The binder in this study covers a largely helical surface of a bacterial DUF721 domain-containing protein. Nonpolar side chains and exposed backbone occupy much of this surface, with charged and polar groups among them and along one edge. The binder is a nanobody (VHH) of 119 residues.

Target sequence: MKRNDAEQIGKLIQQYLRQESLESPLNEQRLLDAWPQVLGPAASYTSNLYIRNQTLYVHLTSAALRQELMMGRELLVRTLNQRVGATVITNIIFR

Starting nanobody: QVQLVESGGGLVQAGGSLRLSCTASGRTSDFWRMAWFRQAPGKEREFLATVFWSGRLKYYMDSVKGRFTISRDKGKNTVYLQMDSLKPEDTAVYYCTAIPDRAKPEDYWGQGTQVTVSS

In silico complex, binder last:
Amino acid sequence: MKRNDAEQIGKLIQQYLRQESLESPLNEQRLLDAWPQVLGPAASYTSNLYIRNQTLYVHLTSAALRQELMMGRELLVRTLNQRVGATVITNIIFR
Amino acid sequence: QVQLVESGGGLVQAGGSLRLSCTASGRTSDFWRMAWFRQAPGKEREFLATVFWSGRLKYYMDSVKGRFTISRDKGKNTVYLQMDSLKPEDTAVYYCTAIPDRAKPEDYWGQGTQVTVSS
């Protein structure tokens, strides 16, 4: 119960991982909160929006909006990440 | 830094037309979306129209649909608002805004241009 360098190192590693784990969900929520700011009034066509594995999944009820976002996907990724100030997503998938 | 400058406002009689323009300066910014707002005396700022990066997708407030046309020149980072069939209730200061892809996350706003529509 004492000196166990592996035990102390294990605690530090878990503390670090817990910190990163909390920061990741906060940044993901900030990105989701930025969606209506970036889309403006067009955000009302969004029926579902979530992040998984650094990918934003977007469900839209407007074909015209979906086409615009698909064609501008790279610019949209940059715009969303910039509003958070971190690289939260690397891709967007439209369903 | 990105600066937005509106122009084209002025005094016009009801039924007339005006064309507003807004030019964004900023060598490294691409704009995901640009938009027009207005604010009448004693009222809150209201959205009018927006145009996305391609210039093809546009959305309008119902009260101006059919009378106002937003358009965009991506090569010059300029957005326009063609206003036809103007009414006295269109009297306001008109502002443009832009969402850059590489700058701080705040929207950029111009100083506004006054539009006055007389009866």
């Amino acid at each position: 119960m004492k000196r166990n360098d592996a035990e102390q190192i294990g605690k530090l590693i878990q503390q670090y991982l817990r910190q990163e784990s909390l920061e990741s969900p906060l940044n993901e929520q900030r990105l989701l909160d930025a969606w209506p700011q970036v889309l403006g009034p067009a955000a009302s066509y969004t029926s579902n929006l979530y992040i998984r594995n650094q990918t934003l999944y977007v469900h839209l009820t407007s074909a015209a909006l979906r086409q615009e976002l698909m064609m501008g996907r790279e610019l949209l990724v940059r715009t969303l990440n910039q509003r958070v100030g971190a690289t939260v997503i690397t891709n967007i998938i439209f369903r | 830094q990105v600066q937005l400058v509106e122009s084209g406002g002025g005094l016009v009689q009801a039924g007339g037309s005006l064309r507003l323009s807004c030019t964004a300066s900023g060598r490294t910014s691409d704009f995901w979306r640009m938009a027009w707002f207005r604010q009448a005396p004693g009222k809150e700022r209201e959205f009018l129209a927006t145009v996305f990066w391609s210039g093809r997708l546009k959305y309008y407030m119902d009260s101006v649909k059919g009378r106002f046309t937003i358009s965009r020149d991506k090569g010059k980072n300029t957005v326009y608002l063609q206003m036809d069939s103007l009414k006295p209730e269109d009297t306001a200061v008109y502002y443009c805004t832009a969402i850059p892809d590489r700058a701080k996350p705040e929207d950029y706003w111009g100083q506004g241009t006054q539009v006055t529509v007389s009866s």

Residues are numbered sequentially along each chain, not by an antibody convention. All structures and effects described here come from computational prediction, and none is measured. Each round makes one substitution in the reference, the best design so far, which at first is the starting nanobody.

## Round 1: T50K

The T50K variant is predicted to bind far less strongly than the reference. T50, in the binder's CDR2, rests against target P41. With lysine there, the model cannot place the nanobody reliably. A long, charged side chain is probably hard to accommodate against a nonpolar proline ring.

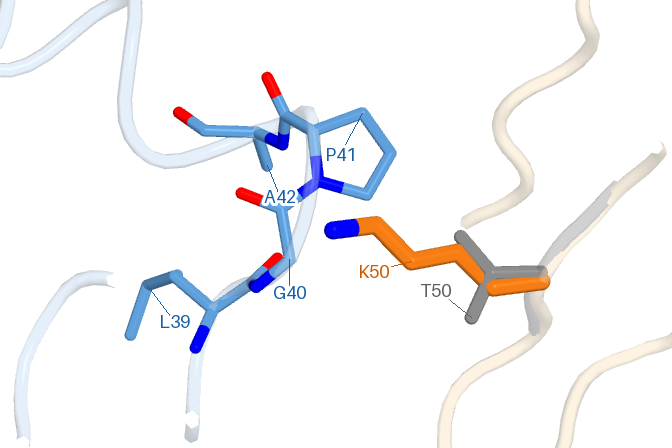
T50K, laid onto the earlier design's pose, near target L39, G40, P41 and A42, with the old side chain gray, the new one orange and target residues blue. The close-ups each come from a single predicted structure, whose polar contacts are dashed; the discussion ignores those that don't recur across predictions.

## Round 2: I99F

Given I99F, predicted binding drops. I99, in CDR3, lies against target V38. Phenylalanine gives up that contact for target Q37 and R83, and binder W32 loses touch with target T79. The ring may be too bulky for this site, disturbing the neighbouring packing.

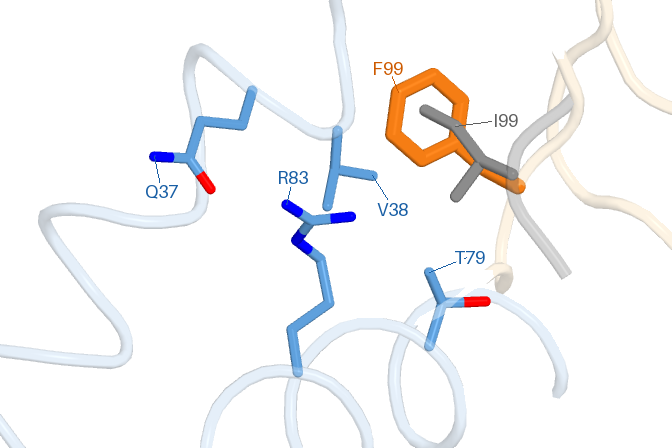
I99F with target Q37, V38, T79 and R83.

## Round 3: F52L

For F52L, we would expect much weaker binding than the reference's. The ring of F52, in CDR2, spans target L39, A42 and E68, whereas the leucine variant has no dependable binding mode. Leucine is also hydrophobic, so the size and flat shape of the ring seem to matter.

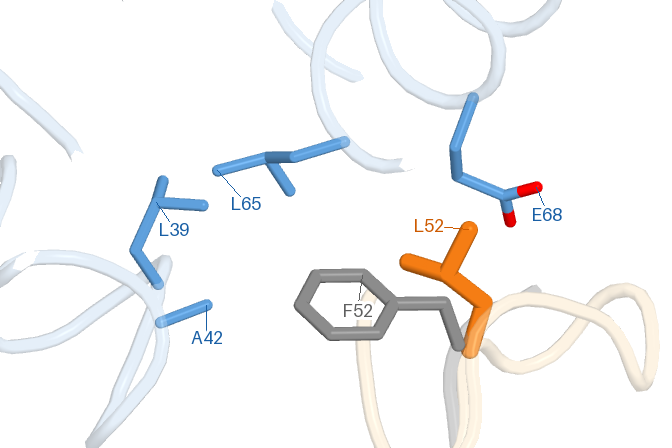
F52L, laid onto the earlier design's pose, with target L39, A42, L65 and E68.

## Round 4: R33S

R33S seems to hurt predicted binding badly. R33, in CDR1, hydrogen-bonds to the backbone of target Q37 and V38 and leans on L39. With serine, the placement becomes uncertain. Arginine's long side chain ends in a group well suited to donating hydrogen bonds to carbonyls, and serine probably cannot reach them.

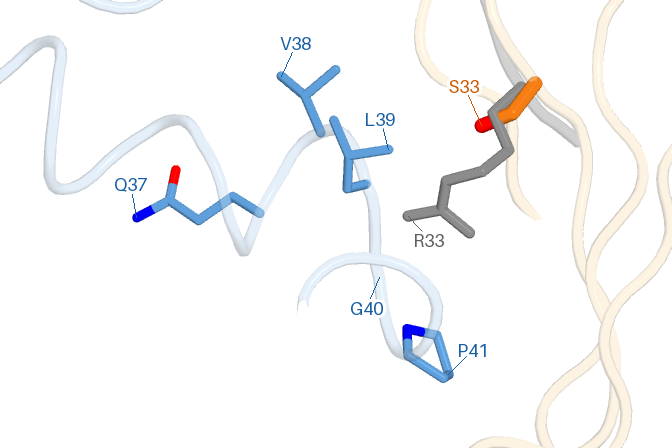
R33S beside target Q37, V38, L39, G40 and P41.

## Round 5: D101T

The D101T variant is predicted to bind more strongly than the reference. D101, in CDR3, forms a salt bridge with target R78. Threonine only grazes R78, T79 and Q82, while binder R102 comes to rest against R78. An exposed salt bridge may repay little of the cost of taking water from its charges, and a neutral residue may let the loop settle better. D101T is carried forward.

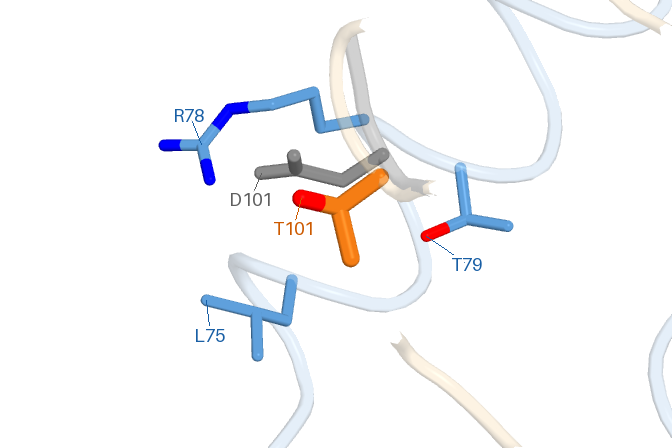
D101T with target L75, R78 and T79.

## Round 6: L57I

With L57I, computed binding falls sharply. L57, in CDR2, nestles against target A64, L65 and E68, but the isoleucine variant cannot be positioned with confidence. The two side chains are isomers, which points to shape: isoleucine branches closer to the backbone and may fit this helix less well.

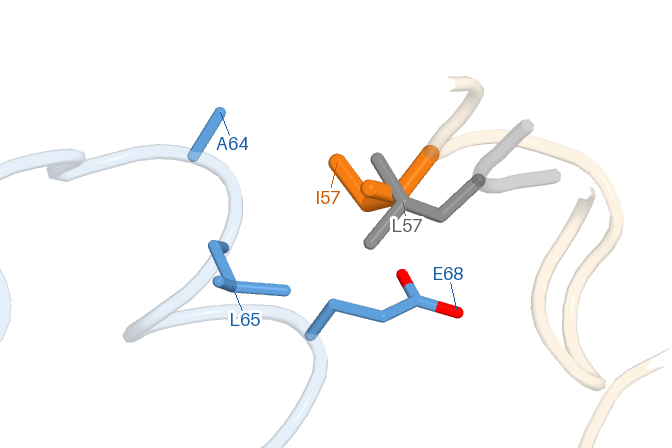
L57I with target A64, L65 and E68.

## Round 7: A103S

We would expect A103S to bind far more weakly than the reference. Alanine and serine at this CDR3 position both just brush target Q82, so the contacts do not explain the loss.

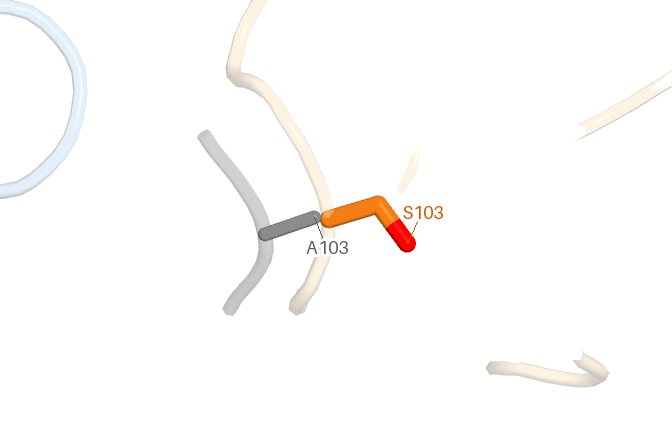
A103S, with no target residue close enough to be drawn.

## Round 8: I99V

I99V appears to help binding in the prediction. In the current reference, binder I99 makes only glancing contact with target Q37, T79 and R83. Valine keeps these and lightly meets V38 as well. The difference in contacts is small, but together with the phenylalanine result it suggests a site that prefers a compact side chain. I99V joins D101T in the reference.

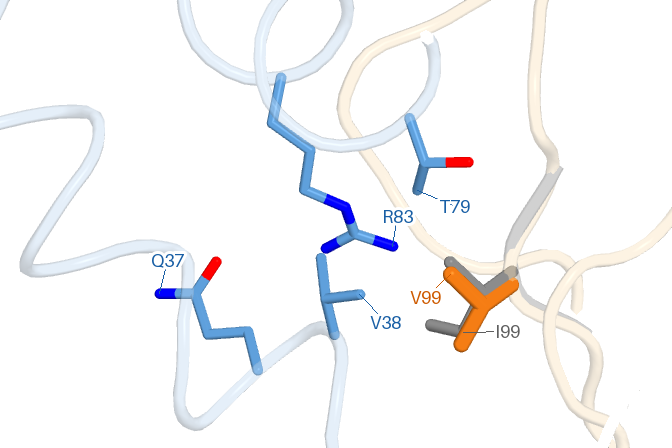
I99V with target Q37, V38, T79 and R83.

## Round 9: F52D

The F52D variant is modelled as binding far less strongly than the reference. It removes the binder's ring from target L39, A42 and E68, and no reliable complex emerges. Like leucine, aspartate lacks the broad aromatic face, and it would also bring a negative charge close to E68.

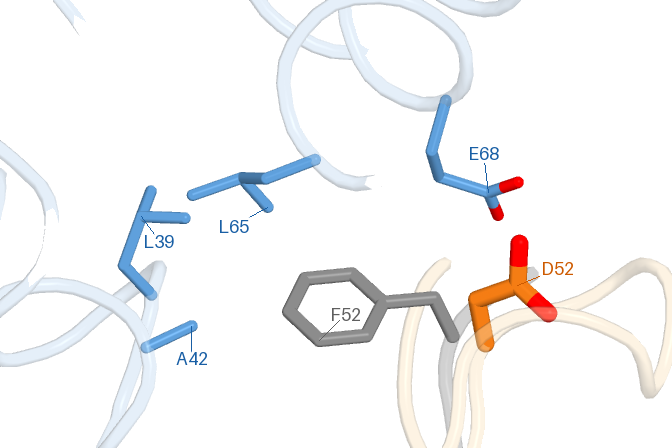
F52D, laid onto the earlier design's pose, with target L39, A42, L65 and E68.

## Round 10: L57I

Given L57I, now in a reference that carries V99, predicted binding drops. This time the variant can be placed: isoleucine keeps target A64 and E68 but loses L65. The penalty is smaller than in round 6, and it supports the inference that leucine's branching better suits this spot.

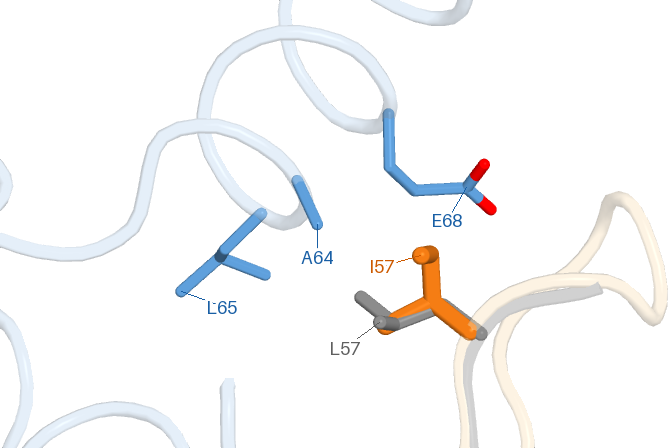
L57I beside target A64, L65 and E68.

## Round 11: Y59L

For Y59L, the expectation is weaker binding than the reference's. Y59, in CDR2, lies against target A42 and Y45. Leucine retains only A42, and binder L57 loses its contact with target A64. The shorter side chain apparently cannot replace the meeting of two aromatic residues.

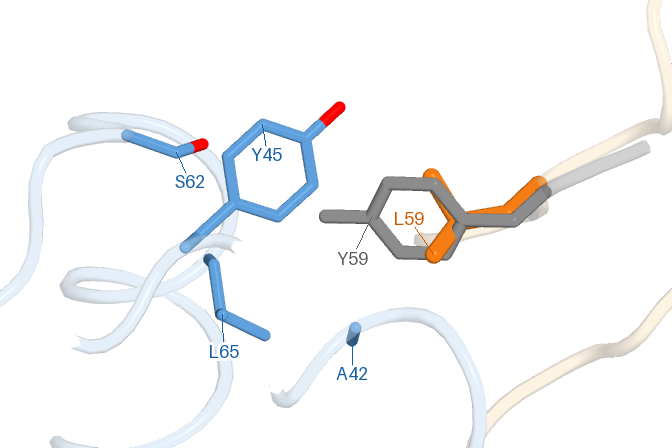
Y59L with target A42, Y45, S62 and L65.

## Round 12: R102Q

R102Q seems not to matter for predicted binding. Binder R102, in CDR3, holds its positive charge near that of target R78. Glutamine removes this pairing and skims Q82, while binder W32 gains a hydrogen bond to the backbone of target V38. Any repulsion may be mild, perhaps because water screens it. The reference keeps R102.

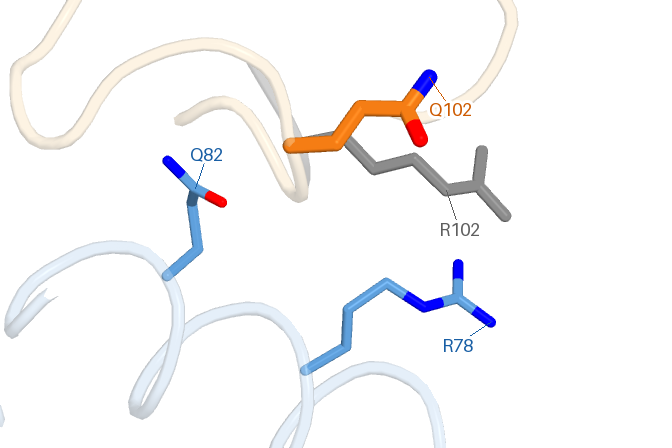
R102Q with target R78 and Q82.

## Round 13: W32L

The W32L variant is predicted to bind about as strongly as the reference. W32, in CDR1, covers target V38, L69, G72, L75, L76 and T79. Leucine keeps only L75, L76 and T79, and binder W53 loses both its hydrogen bond to target E68 and its contact with M71. These losses do not account for the level result, though the remaining hydrophobic contact may be enough. W32 stays.

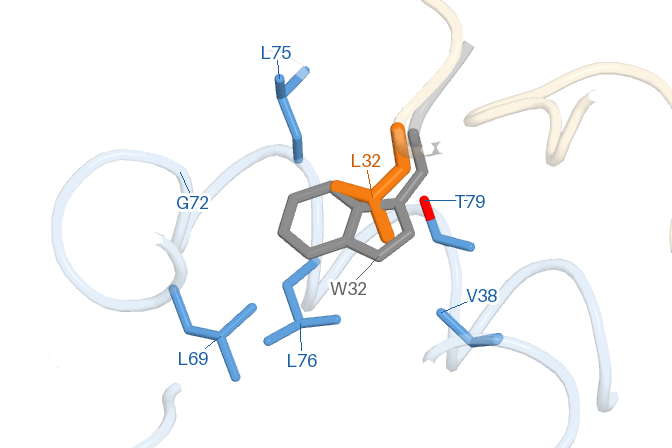
W32L with target V38, L69, G72, L75, L76 and T79.

## Round 14: R33Y

With R33Y, computed binding declines steeply. The arginine that bonds to the backbone of target Q37 and V38 is gone, and the nanobody's position becomes doubtful. Tyrosine offers more length than serine, but its rigid ring and lone hydroxyl probably cannot reproduce arginine's hydrogen bonds.

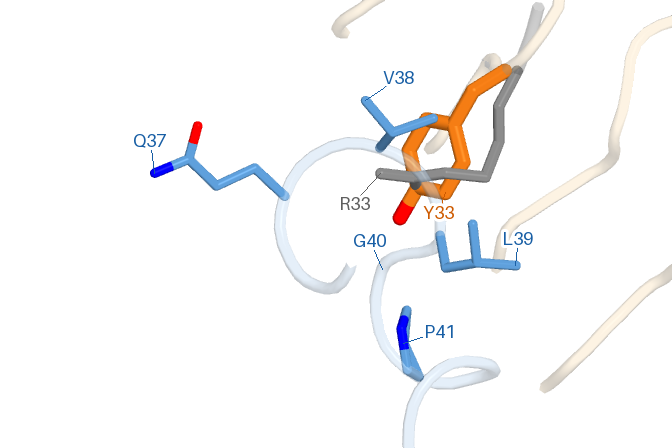
R33Y, laid onto the earlier design's pose, with target Q37, V38, L39, G40 and P41.

## Round 15: Y59I

We would expect Y59I to bind more weakly than the reference. As with leucine, the contact with target A42 survives, that with Y45 disappears, and binder L57 parts from target A64. The shared pattern suggests that tyrosine's reach and ring matter more than where a replacement branches.

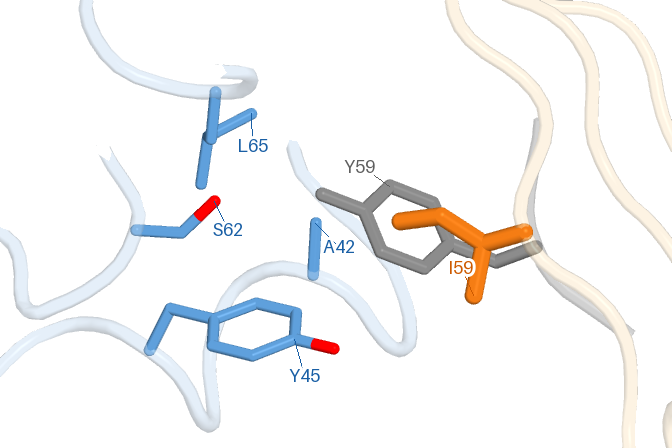
Y59I with target A42, Y45, S62 and L65.

## Round 16: T101D

T101D appears to hurt modelled binding greatly. In the current reference, binder T101 sits against target L75. Aspartate keeps that contact and restores the salt bridge to R78, which also pairs with binder D30, while binder L57 loses target A64. Added ion pairs thus bring no predicted benefit. In agreement with round 5, a charge beside the nonpolar L75 may cost more than the salt bridges return.

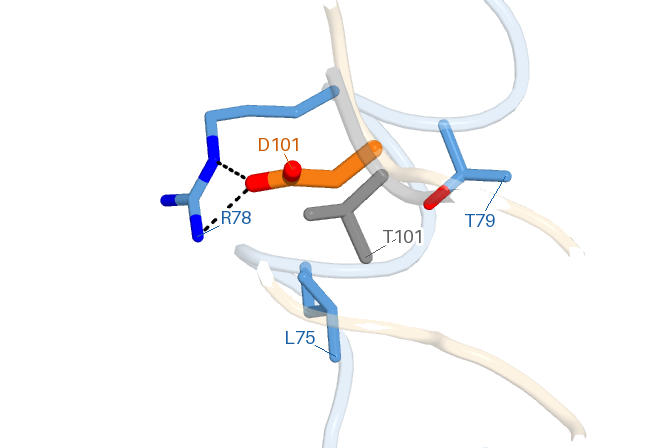
T101D with target L75, R78 and T79.

## Round 17: D107E

The D107E variant is predicted to bind far less strongly than the reference. D107, in CDR3, forms a salt bridge with target R83. Glutamate preserves the charge, yet the model finds no trustworthy arrangement. The extra methylene may misplace the carboxylate or unsettle the loop.

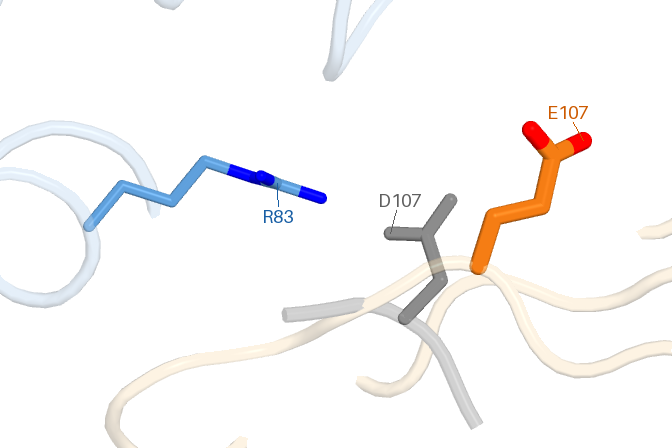
D107E with target R83.

## Round 18: R33W

Given R33W, predicted binding drops steeply. Tryptophan replaces the binder side chain that bonds to the backbone of target Q37 and V38 and touches L39, and the complex is again uncertain. Small polar and large aromatic replacements all fare alike, which suggests a need for arginine's combination of reach, flexibility and hydrogen-bond donors.

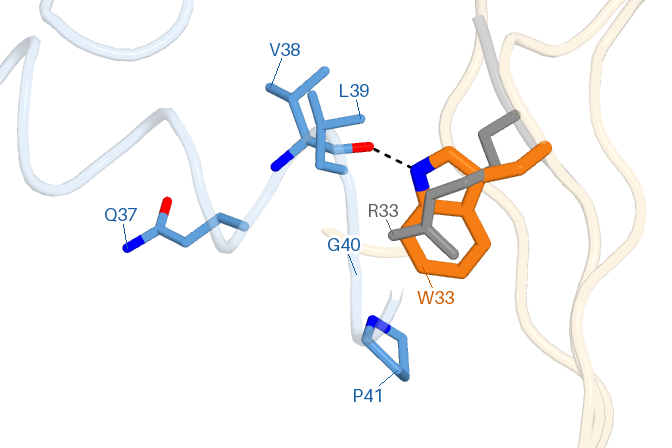
R33W with target Q37, V38, L39, G40 and P41.

## The final design

The best design overall carries D101T and I99V, both in CDR3. It is predicted to bind far better than the starting nanobody, and its interface is modelled with confidence.

Final nanobody: QVQLVESGGGLVQAGGSLRLSCTASGRTSDFWRMAWFRQAPGKEREFLATVFWSGRLKYYMDSVKGRFTISRDKGKNTVYLQMDSLKPEDTAVYYCTAVPTRAKPEDYWGQGTQVTVSS

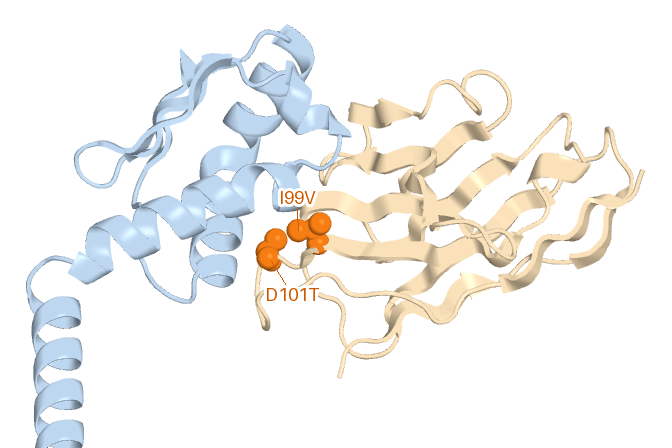
The whole final complex, with the target pale blue, the binder pale orange and the side chains that differ from the start as orange spheres.

## What this target asks of a binder

The predictions favor arginine at binder position 33, bonding to the backbone of target Q37 and V38, and a CDR2 closely matched to the nonpolar surface. That means phenylalanine at 52 against target L39, A42 and E68, leucine at 57 reaching L65, and tyrosine at 59 meeting Y45. Binder W53 and S54 hydrogen-bond to target E68, and F47 and P105 touch P41 and R83 respectively, but these positions are untested.

In CDR3, the predictions favor compact valine at 99, neutral threonine at 101 beside target L75, alanine over serine at 103, and aspartate at 107 paired with target R83. There is more latitude at 32, where leucine does about as well as tryptophan, and at 102, where glutamine matches arginine.

They argue against lysine at 50, a bulky ring at 99, aspartate at 101 and loss of the rings at 52 and 59. Even changes as modest as leucine to isoleucine at 57, or aspartate to glutamate at 107, are predicted to weaken binding to this surface.